Q: The target is a DUF1569 domain-containing protein from Sphingobacteriaceae, possibly just one domain of it: MIQRKSFFTIELWNSFLAMIRYFPRVFIAKRVRGRDFYSTNTYHNFKRRVTSLRPSEPALWGKMDVAQMLLHINLSMGSGQGYYFLPDESNFLSKTIIKWMIIGLYSEQPKGLQLPISMAIKSNTYCDFEFEKERFLEILEKATMSTNFGKWTPHSYFGKLSASEWGKLCLVHIDYHLKQFGC

The starting design is a 68-residue minibinder: DIKFLERLLKITEKALKEKKEGKIKNGSRAIYIFPDGKGEVNQDDDFSIETFEKIIEEIKKRLKEAKQ

Co-folded model of the target and the binder:
Amino acid sequence: MIQRKSFFTIELWNSFLAMIRYFPRVFIAKRVRGRDFYSTNTYHNFKRRVTSLRPSEPALWGKMDVAQMLLHINLSMGSGQGYYFLPDESNFLSKTIIKWMIIGLYSEQPKGLQLPISMAIKSNTYCDFEFEKERFLEILEKATMSTNFGKWTPHSYFGKLSASEWGKLCLVHIDYHLKQFGC
Amino acid sequence: DIKFLERLLKITEKALKEKKEGKIKNGSRAIYIFPDGKGEVNQDDDFSIETFEKIIEEIKKRLKEAKQ
Repeated sequence: MIQRKSFFTIELWNSFLAMIRYFPRVFIAKRVRGRDFYSTNTYHNFKRRVTSLRPSEPALWGKMDVAQMLLHINLSMGSGQGYYFLPDESNFLSKTIIKWMIIGLYSEQPKGLQLPISMAIKSNTYCDFEFEKERFLEILEKATMSTNFGKWTPHSYFGKLSASEWGKLCLVHIDYHLKQFGC
Repeated sequence: DIKFLERLLKITEKALKEKKEGKIKNGSRAIYIFPDGKGEVNQDDDFSIETFEKIIEEIKKRLKEAKQ
């Protein structure tokens, strides 16, 4: 009743503040096109960056270690491809206004943005770096070389996404977390 | 995917070993991965040894089914 509700409220407030702080960057940030995700160049770019990560790489911000970050990405990207079933945590606002702002309007993920979703990784979550890295490369290869555009399952928070919206989300989200660890 | 399930079994057995050795102090997480590619996320604060053993048994069952 109980700690989960108050925890979500704090996350929403922190996310709101992050969106406000990063709003001016909407007007100067480099545009990200979702269709650019679906290319061999994108696959090799992210593969090169991920293979440069060390198992004990320190985060530049946030609380996850590098293996937990890879797990977080694998859950996000993999859920869209049907590898993971995540609970439906969407509502009217998340499927409309919030989706439009985060995926449509912004071209970078604000530091401090936290969505109230099951992809949030607890600090004591066990992760194996090599397992998650290998899983990431497998999922990334299939996602960037997909011949089934638009066949992805709904996002647990944003609902149904077009191929372009999925591509933009993946581009922005993966880039954010790799930079989080200096890559 | 048989190779994925084999890798998942391996790291889950490693996590159980580390739990028994006291290297995992609080809570652990397991993602249940089914052969159809879907799984349920479970981030409990503290998986018991019994819970780890049940997860390993389920992975082994699914490997047996996938190899048929």

How does it sit on the target?

A: It has no placement that the prediction trusts. Nothing here is measured in a lab: the structures are computed, and each effect is judged from the modelled interface. Every mutant is compared with the incumbent, the best design so far.

Q: What does G27R do, in a binder loop?

A: It ranks worse. Flexible glycine gives way to a long, positively charged side chain, but neither version settles on the target, so no contact explains the drop.

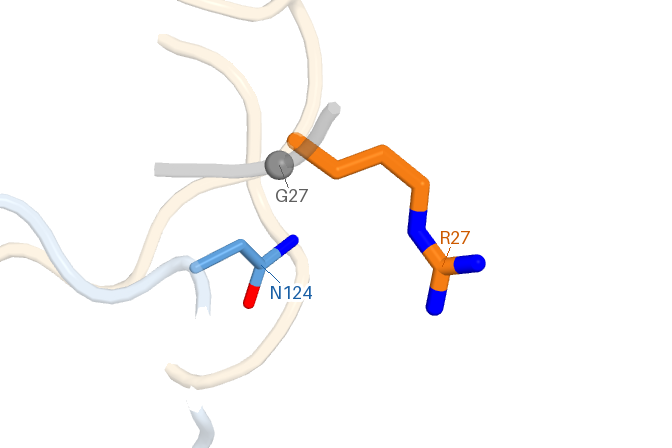
The G27R replacement near target Asn124, with the old side chain in gray, the new one in orange and target residues in blue. Each close-up shows one of several predicted models, with close polar atoms joined by dashes; the description keeps to bonds found in a majority of the models.

Q: And F4H, in the binder's first helix?

A: This mutant ranks lower. Histidine is smaller and more polar than phenylalanine, though with the placement still uncertain, the loss cannot be traced to a partner on the target.

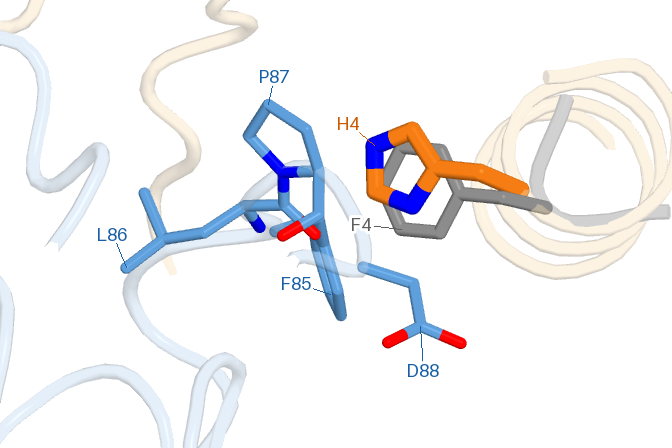
F4H with target Phe85, Leu86, Pro87 and Asp88, the old binder laid onto the new pose.

Q: How does K14Q fare, further along that helix?

A: It comes out behind in the prediction. The side chain stays polar and loses its positive charge, and the binder remains without a reliable position.

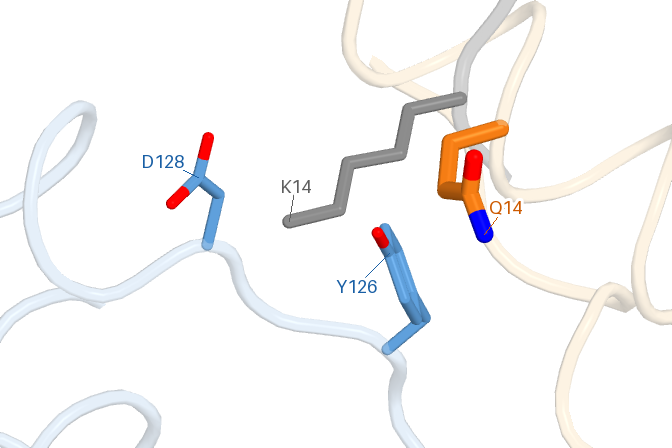
K14Q shown with target Tyr126 and Asp128.

Q: What about R7K, in the same helix?

A: It is a poorer predicted binder. Lysine keeps the charge but lacks arginine's broad, hydrogen-bonding tip. Whether that matters is unclear, since neither design docks convincingly.

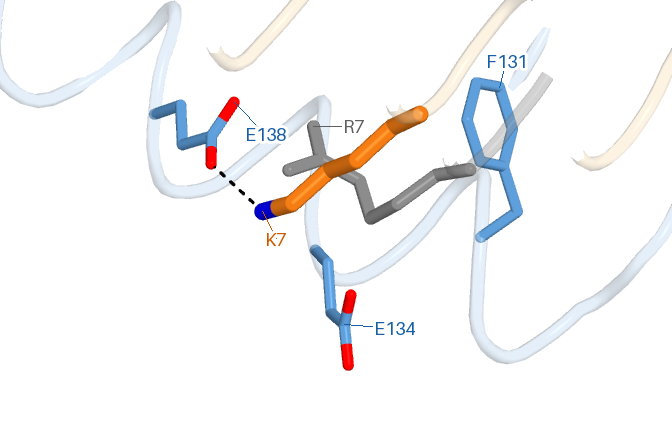
R7K shown with target Phe131, Glu134 and Glu138.

Q: What happens with N26F, in a binder loop?

A: It ranks worse. An aromatic ring in place of a small amide adds hydrophobic surface, but no dependable binding arrangement emerges.

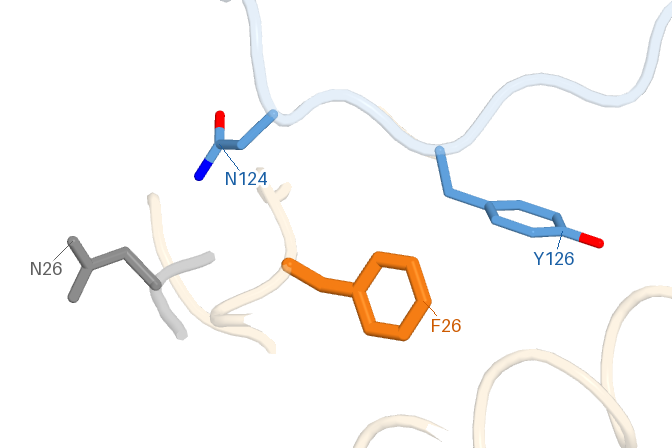
N26F with target Asn124 and Tyr126, the old binder laid onto the new pose.

Q: Back in the first helix, what of F4W?

A: The mutant ranks lower. A larger ring at binder position 4 leaves the placement as uncertain as histidine does. The starting design is still the incumbent.

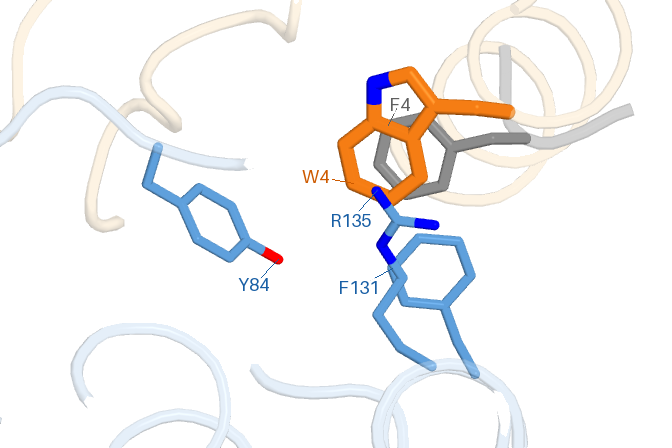
F4W shown with target Tyr84, Phe131 and Arg135.

Q: What does G39P do, in the binder's second strand?

A: It ranks far better and becomes the incumbent. The binder now takes a confident position, with its Pro39 resting against target Tyr83 and Tyr84 and forming a backbone-to-backbone hydrogen bond with target Phe85. Proline restricts a backbone that glycine leaves free, and its nonpolar ring suits aromatic neighbors. Both properties plausibly help hold the strand against this target loop.

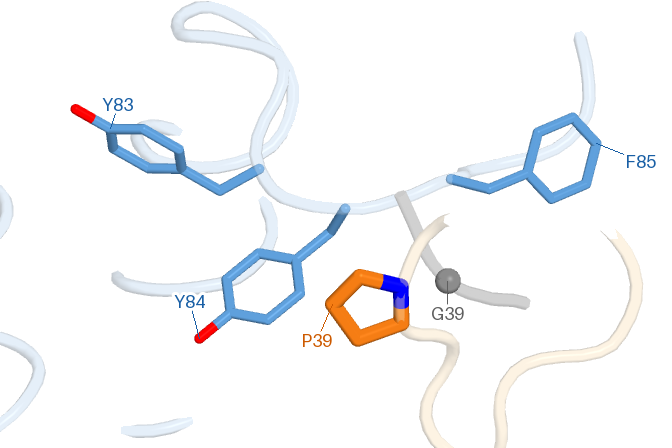
G39P shown with target Tyr83, Tyr84 and Phe85.

Q: And Q43N, in the loop after that strand?

A: The modelled interface deteriorates sharply. Binder Gln43 hydrogen-bonds to the backbone of target Ala120 and Lys122, lies against Ile121 and Thr125, and also hydrogen-bonds to Thr125. Asn43 only grazes Lys122. Binder Pro39 also loses its packing on target Tyr84 and its bond to Phe85. Asparagine carries the same amide on a chain one carbon shorter, so reach seems to be what this anchor depends on.

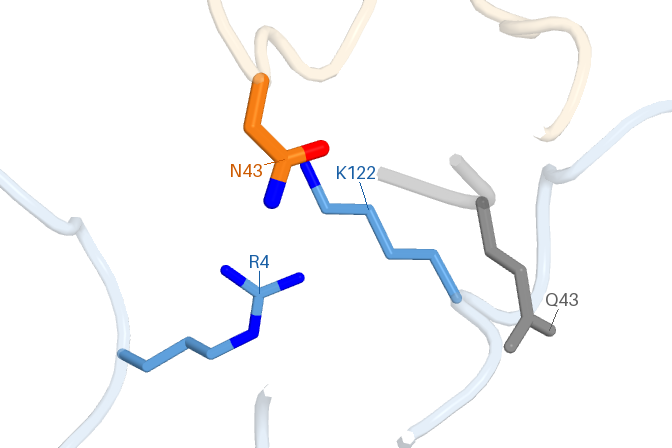
Q43N with target Arg4 and Lys122, the old binder laid onto the new pose.

Q: How does I11V turn out, in the first helix?

A: It ranks worse. Binder Ile11 packs against Phe131, on a target helix. Val11 still meets that ring and also touches target Asp128, so the contacts alone do not explain the decline. The smaller side chain may cover the ring less well, and a charged aspartate is a poor partner for a nonpolar group.

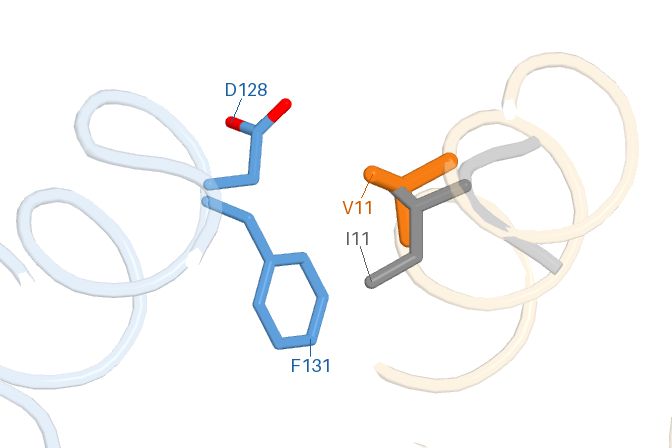
I11V shown with target Asp128 and Phe131.

Q: What about P39S, in the second strand?

A: It comes out far behind in the prediction. Binder Pro39's contacts with target Tyr83, Tyr84 and Phe85 give way to a complex with no trustworthy arrangement. Serine could in principle make the same backbone bond, but like glycine it lacks the ring, which suggests that proline's rigidity or packing is what counts.

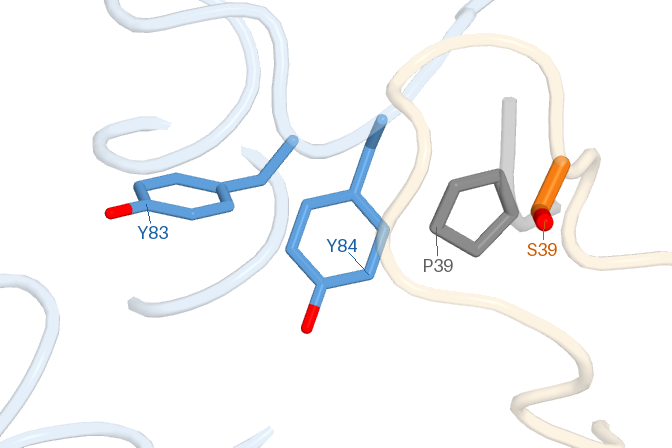
P39S shown with target Tyr83 and Tyr84.

Q: What does P35K do, in the binder's first strand?

A: The modelled interface improves, and this mutant is the new incumbent, carrying G39P as well. Binder Pro35 makes no lasting contact with the target, whereas Lys35 lies against target Phe85. Binder Lys38 also gains packing on target Gly82, Tyr84 and Phe85, while Pro39 gives up Tyr83. Lysine's long hydrocarbon stem can rest on an aromatic ring, and removing this proline may let the neighboring backbone adjust to the target loop.

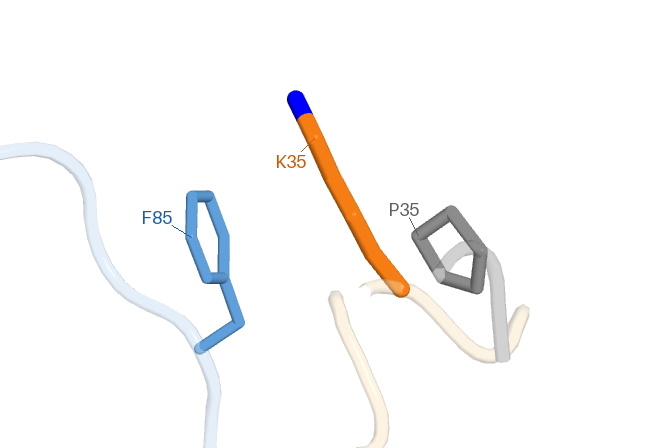
P35K shown with target Phe85.

Q: How does G27R fare on this incumbent?

A: It ranks about the same, so it is not kept. Binder Gly27 just brushes target Asn124, and Arg27 finds no consistent partner. The salt bridge from binder Asp1 to target Lys142 disappears at no evident cost, hinting that it contributes little. The same replacement ranks worse on the starting design, so its effect depends on the background.

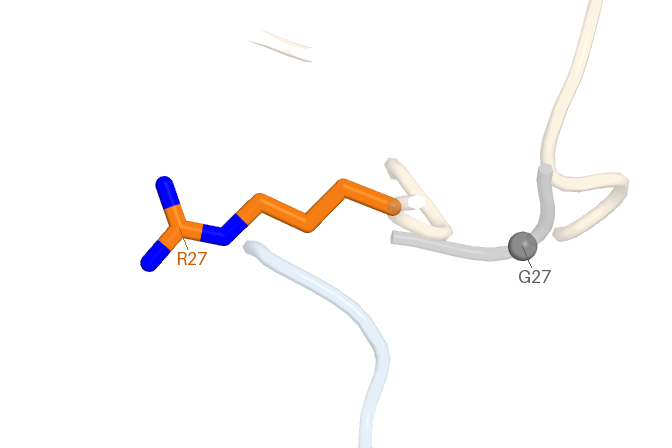
G27R with the old binder laid onto the new pose and no target residue near enough to draw.

Q: And R7I, in the first helix?

A: It is a much poorer predicted binder. Binder Arg7 packs on target Phe131 and Glu134 and forms a salt bridge with Glu138. Ile7 retains only Phe131. Binder Leu8 also loses Phe131, and Asp1 loses its bridge to Lys142. New packing of binder Pro39 on target Tyr83, and of Val41 on target Leu75, does not compensate. Arginine probably fits because its stem covers the ring while its charged tip reaches the acidic surface beside it.

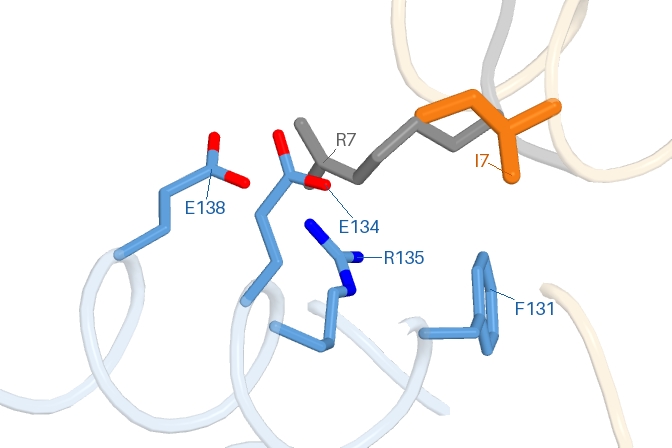
R7I shown with target Phe131, Glu134, Arg135 and Glu138.

Q: What happens next door with L8M?

A: That ranks lower. Binder Leu8 sits against target Phe131, but Met8 hardly reaches it. Both are hydrophobic, so leucine's branched shape likely meets the ring better than methionine's flexible chain.

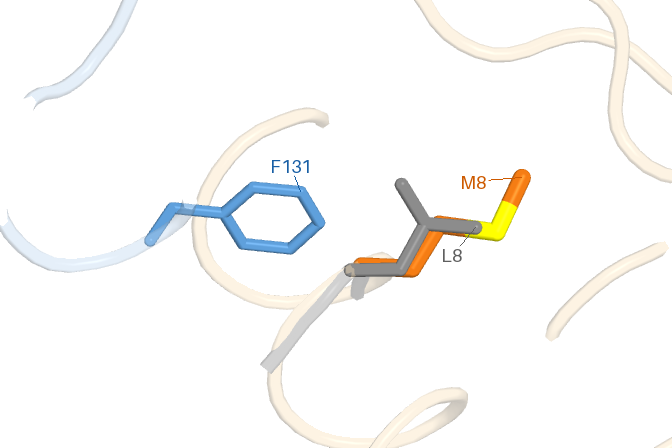
L8M shown with target Phe131.

Q: And L8G?

A: The modelled interface deteriorates greatly. Gly8 keeps only a trace of leucine's contact with target Phe131. Binder Arg7 loses its packing on target Glu134 and its bridge to Glu138, and the Asp1 bridge to Lys142 goes too, although binder Pro39 regains target Tyr83. Glycine removes the side chain and tends to weaken helices, which could explain why the damage spreads further than with methionine.

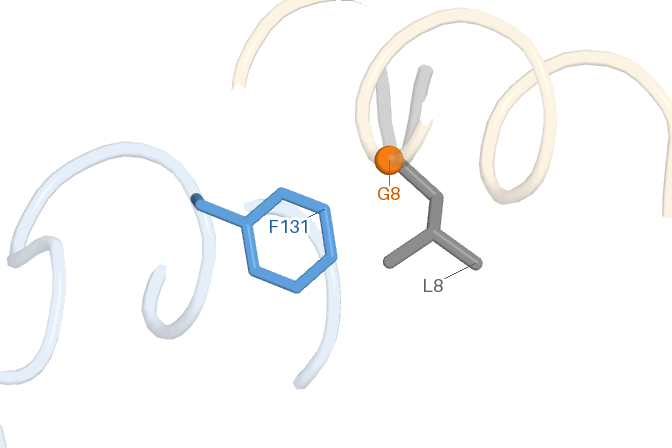
L8G shown with target Phe131.

Q: What about E40Q, in the second strand?

A: The ranking is essentially unchanged, and the incumbent stays. Binder Glu40 and Gln40 both lie against target Phe85, so the contact seems to rely on their shared shape more than on charge.

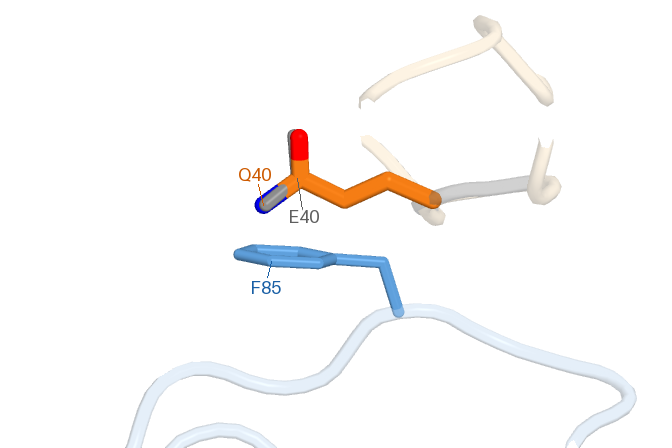
E40Q shown with target Phe85.

Q: How does D44E do, in the following loop?

A: It comes out level in the prediction and is not adopted. Binder Asp44 forms a salt bridge with target Lys122, while the longer Glu44 holds no stable contact. That bridge appears dispensable, perhaps because water competes for exposed charges.

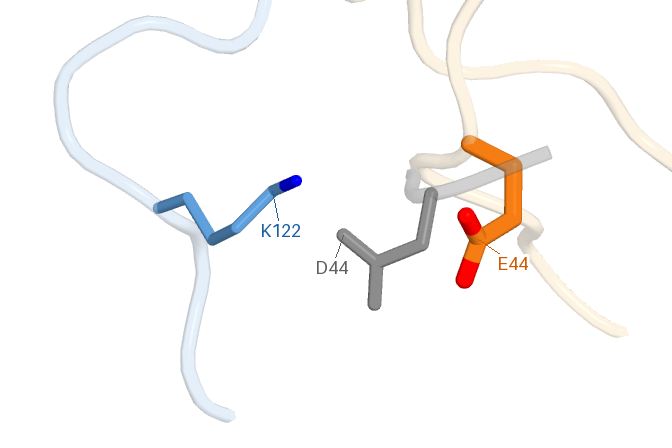
D44E shown with target Lys122.

Q: And K38R, in the second strand?

A: It ranks about the same, leaving the incumbent in place. Binder Lys38 packs on target Gly82, Tyr84 and Phe85. Arg38 keeps the two aromatic partners and drops Gly82, while binder Pro39 picks up target Tyr83. Either long, positive side chain seems able to lie along these rings.

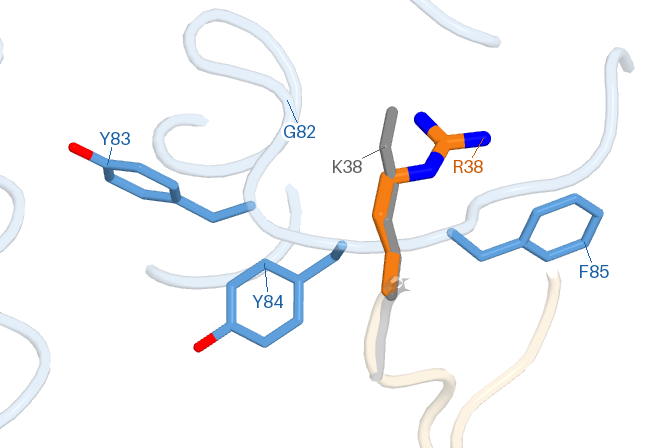
K38R shown with target Gly82, Tyr83, Tyr84 and Phe85.

Q: Which design is best overall?

A: The one carrying G39P and P35K, which ranks far better than the start and has a confident predicted interface. Its sequence is: DIKFLERLLKITEKALKEKKEGKIKNGSRAIYIFKDGKPEVNQDDDFSIETFEKIIEEIKKRLKEAKQ

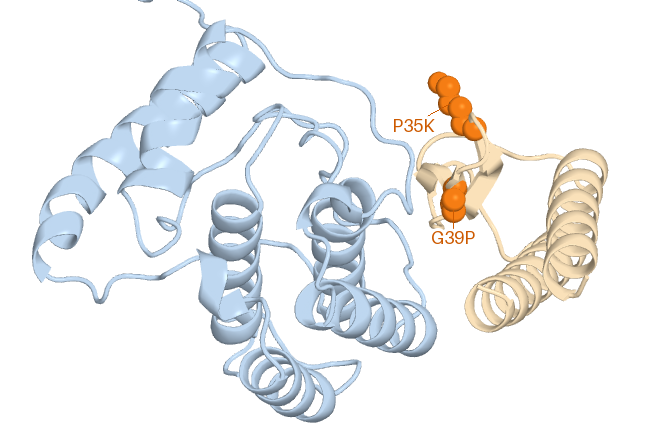
The whole final complex, with the target in pale blue, the binder in pale orange and the side chains that differ from the start as orange spheres.

Q: What does this target want from a binder?

A: At the target loop containing Tyr84 and Phe85, the predictions favor proline at binder position 39, with long side chains around it: lysine at 35, lysine or arginine at 38, and glutamate or glutamine at 40. At target Phe131, they favor the branched, hydrophobic Leu8 and Ile11 on the binder's helix, with Arg7 extending to target Glu138. Along the target loop from Ala120 to Thr125, they favor glutamine at binder position 43, long enough to place its hydrogen bonds.

Other modelled contacts are less well tested. Binder Phe4 packs on target Phe131 and Arg135, but its replacements are judged only on an undocked design. Binder Ser28 and Ala30 pair with the backbone of target Tyr126, Tyr32 packs on target Tyr84 and Phe131 and hydrogen-bonds to Glu132, and Val41 touches target Leu71. None of these is varied.

The predictions argue against glycine or serine at binder position 39, shortening Gln43 or Ile11, swapping Arg7 for isoleucine, and putting methionine or glycine at 8. The salt bridges from binder Asp1 and Asp44 appear to matter much less than close packing on the target's aromatic rings and well-placed hydrogen bonds to its loops.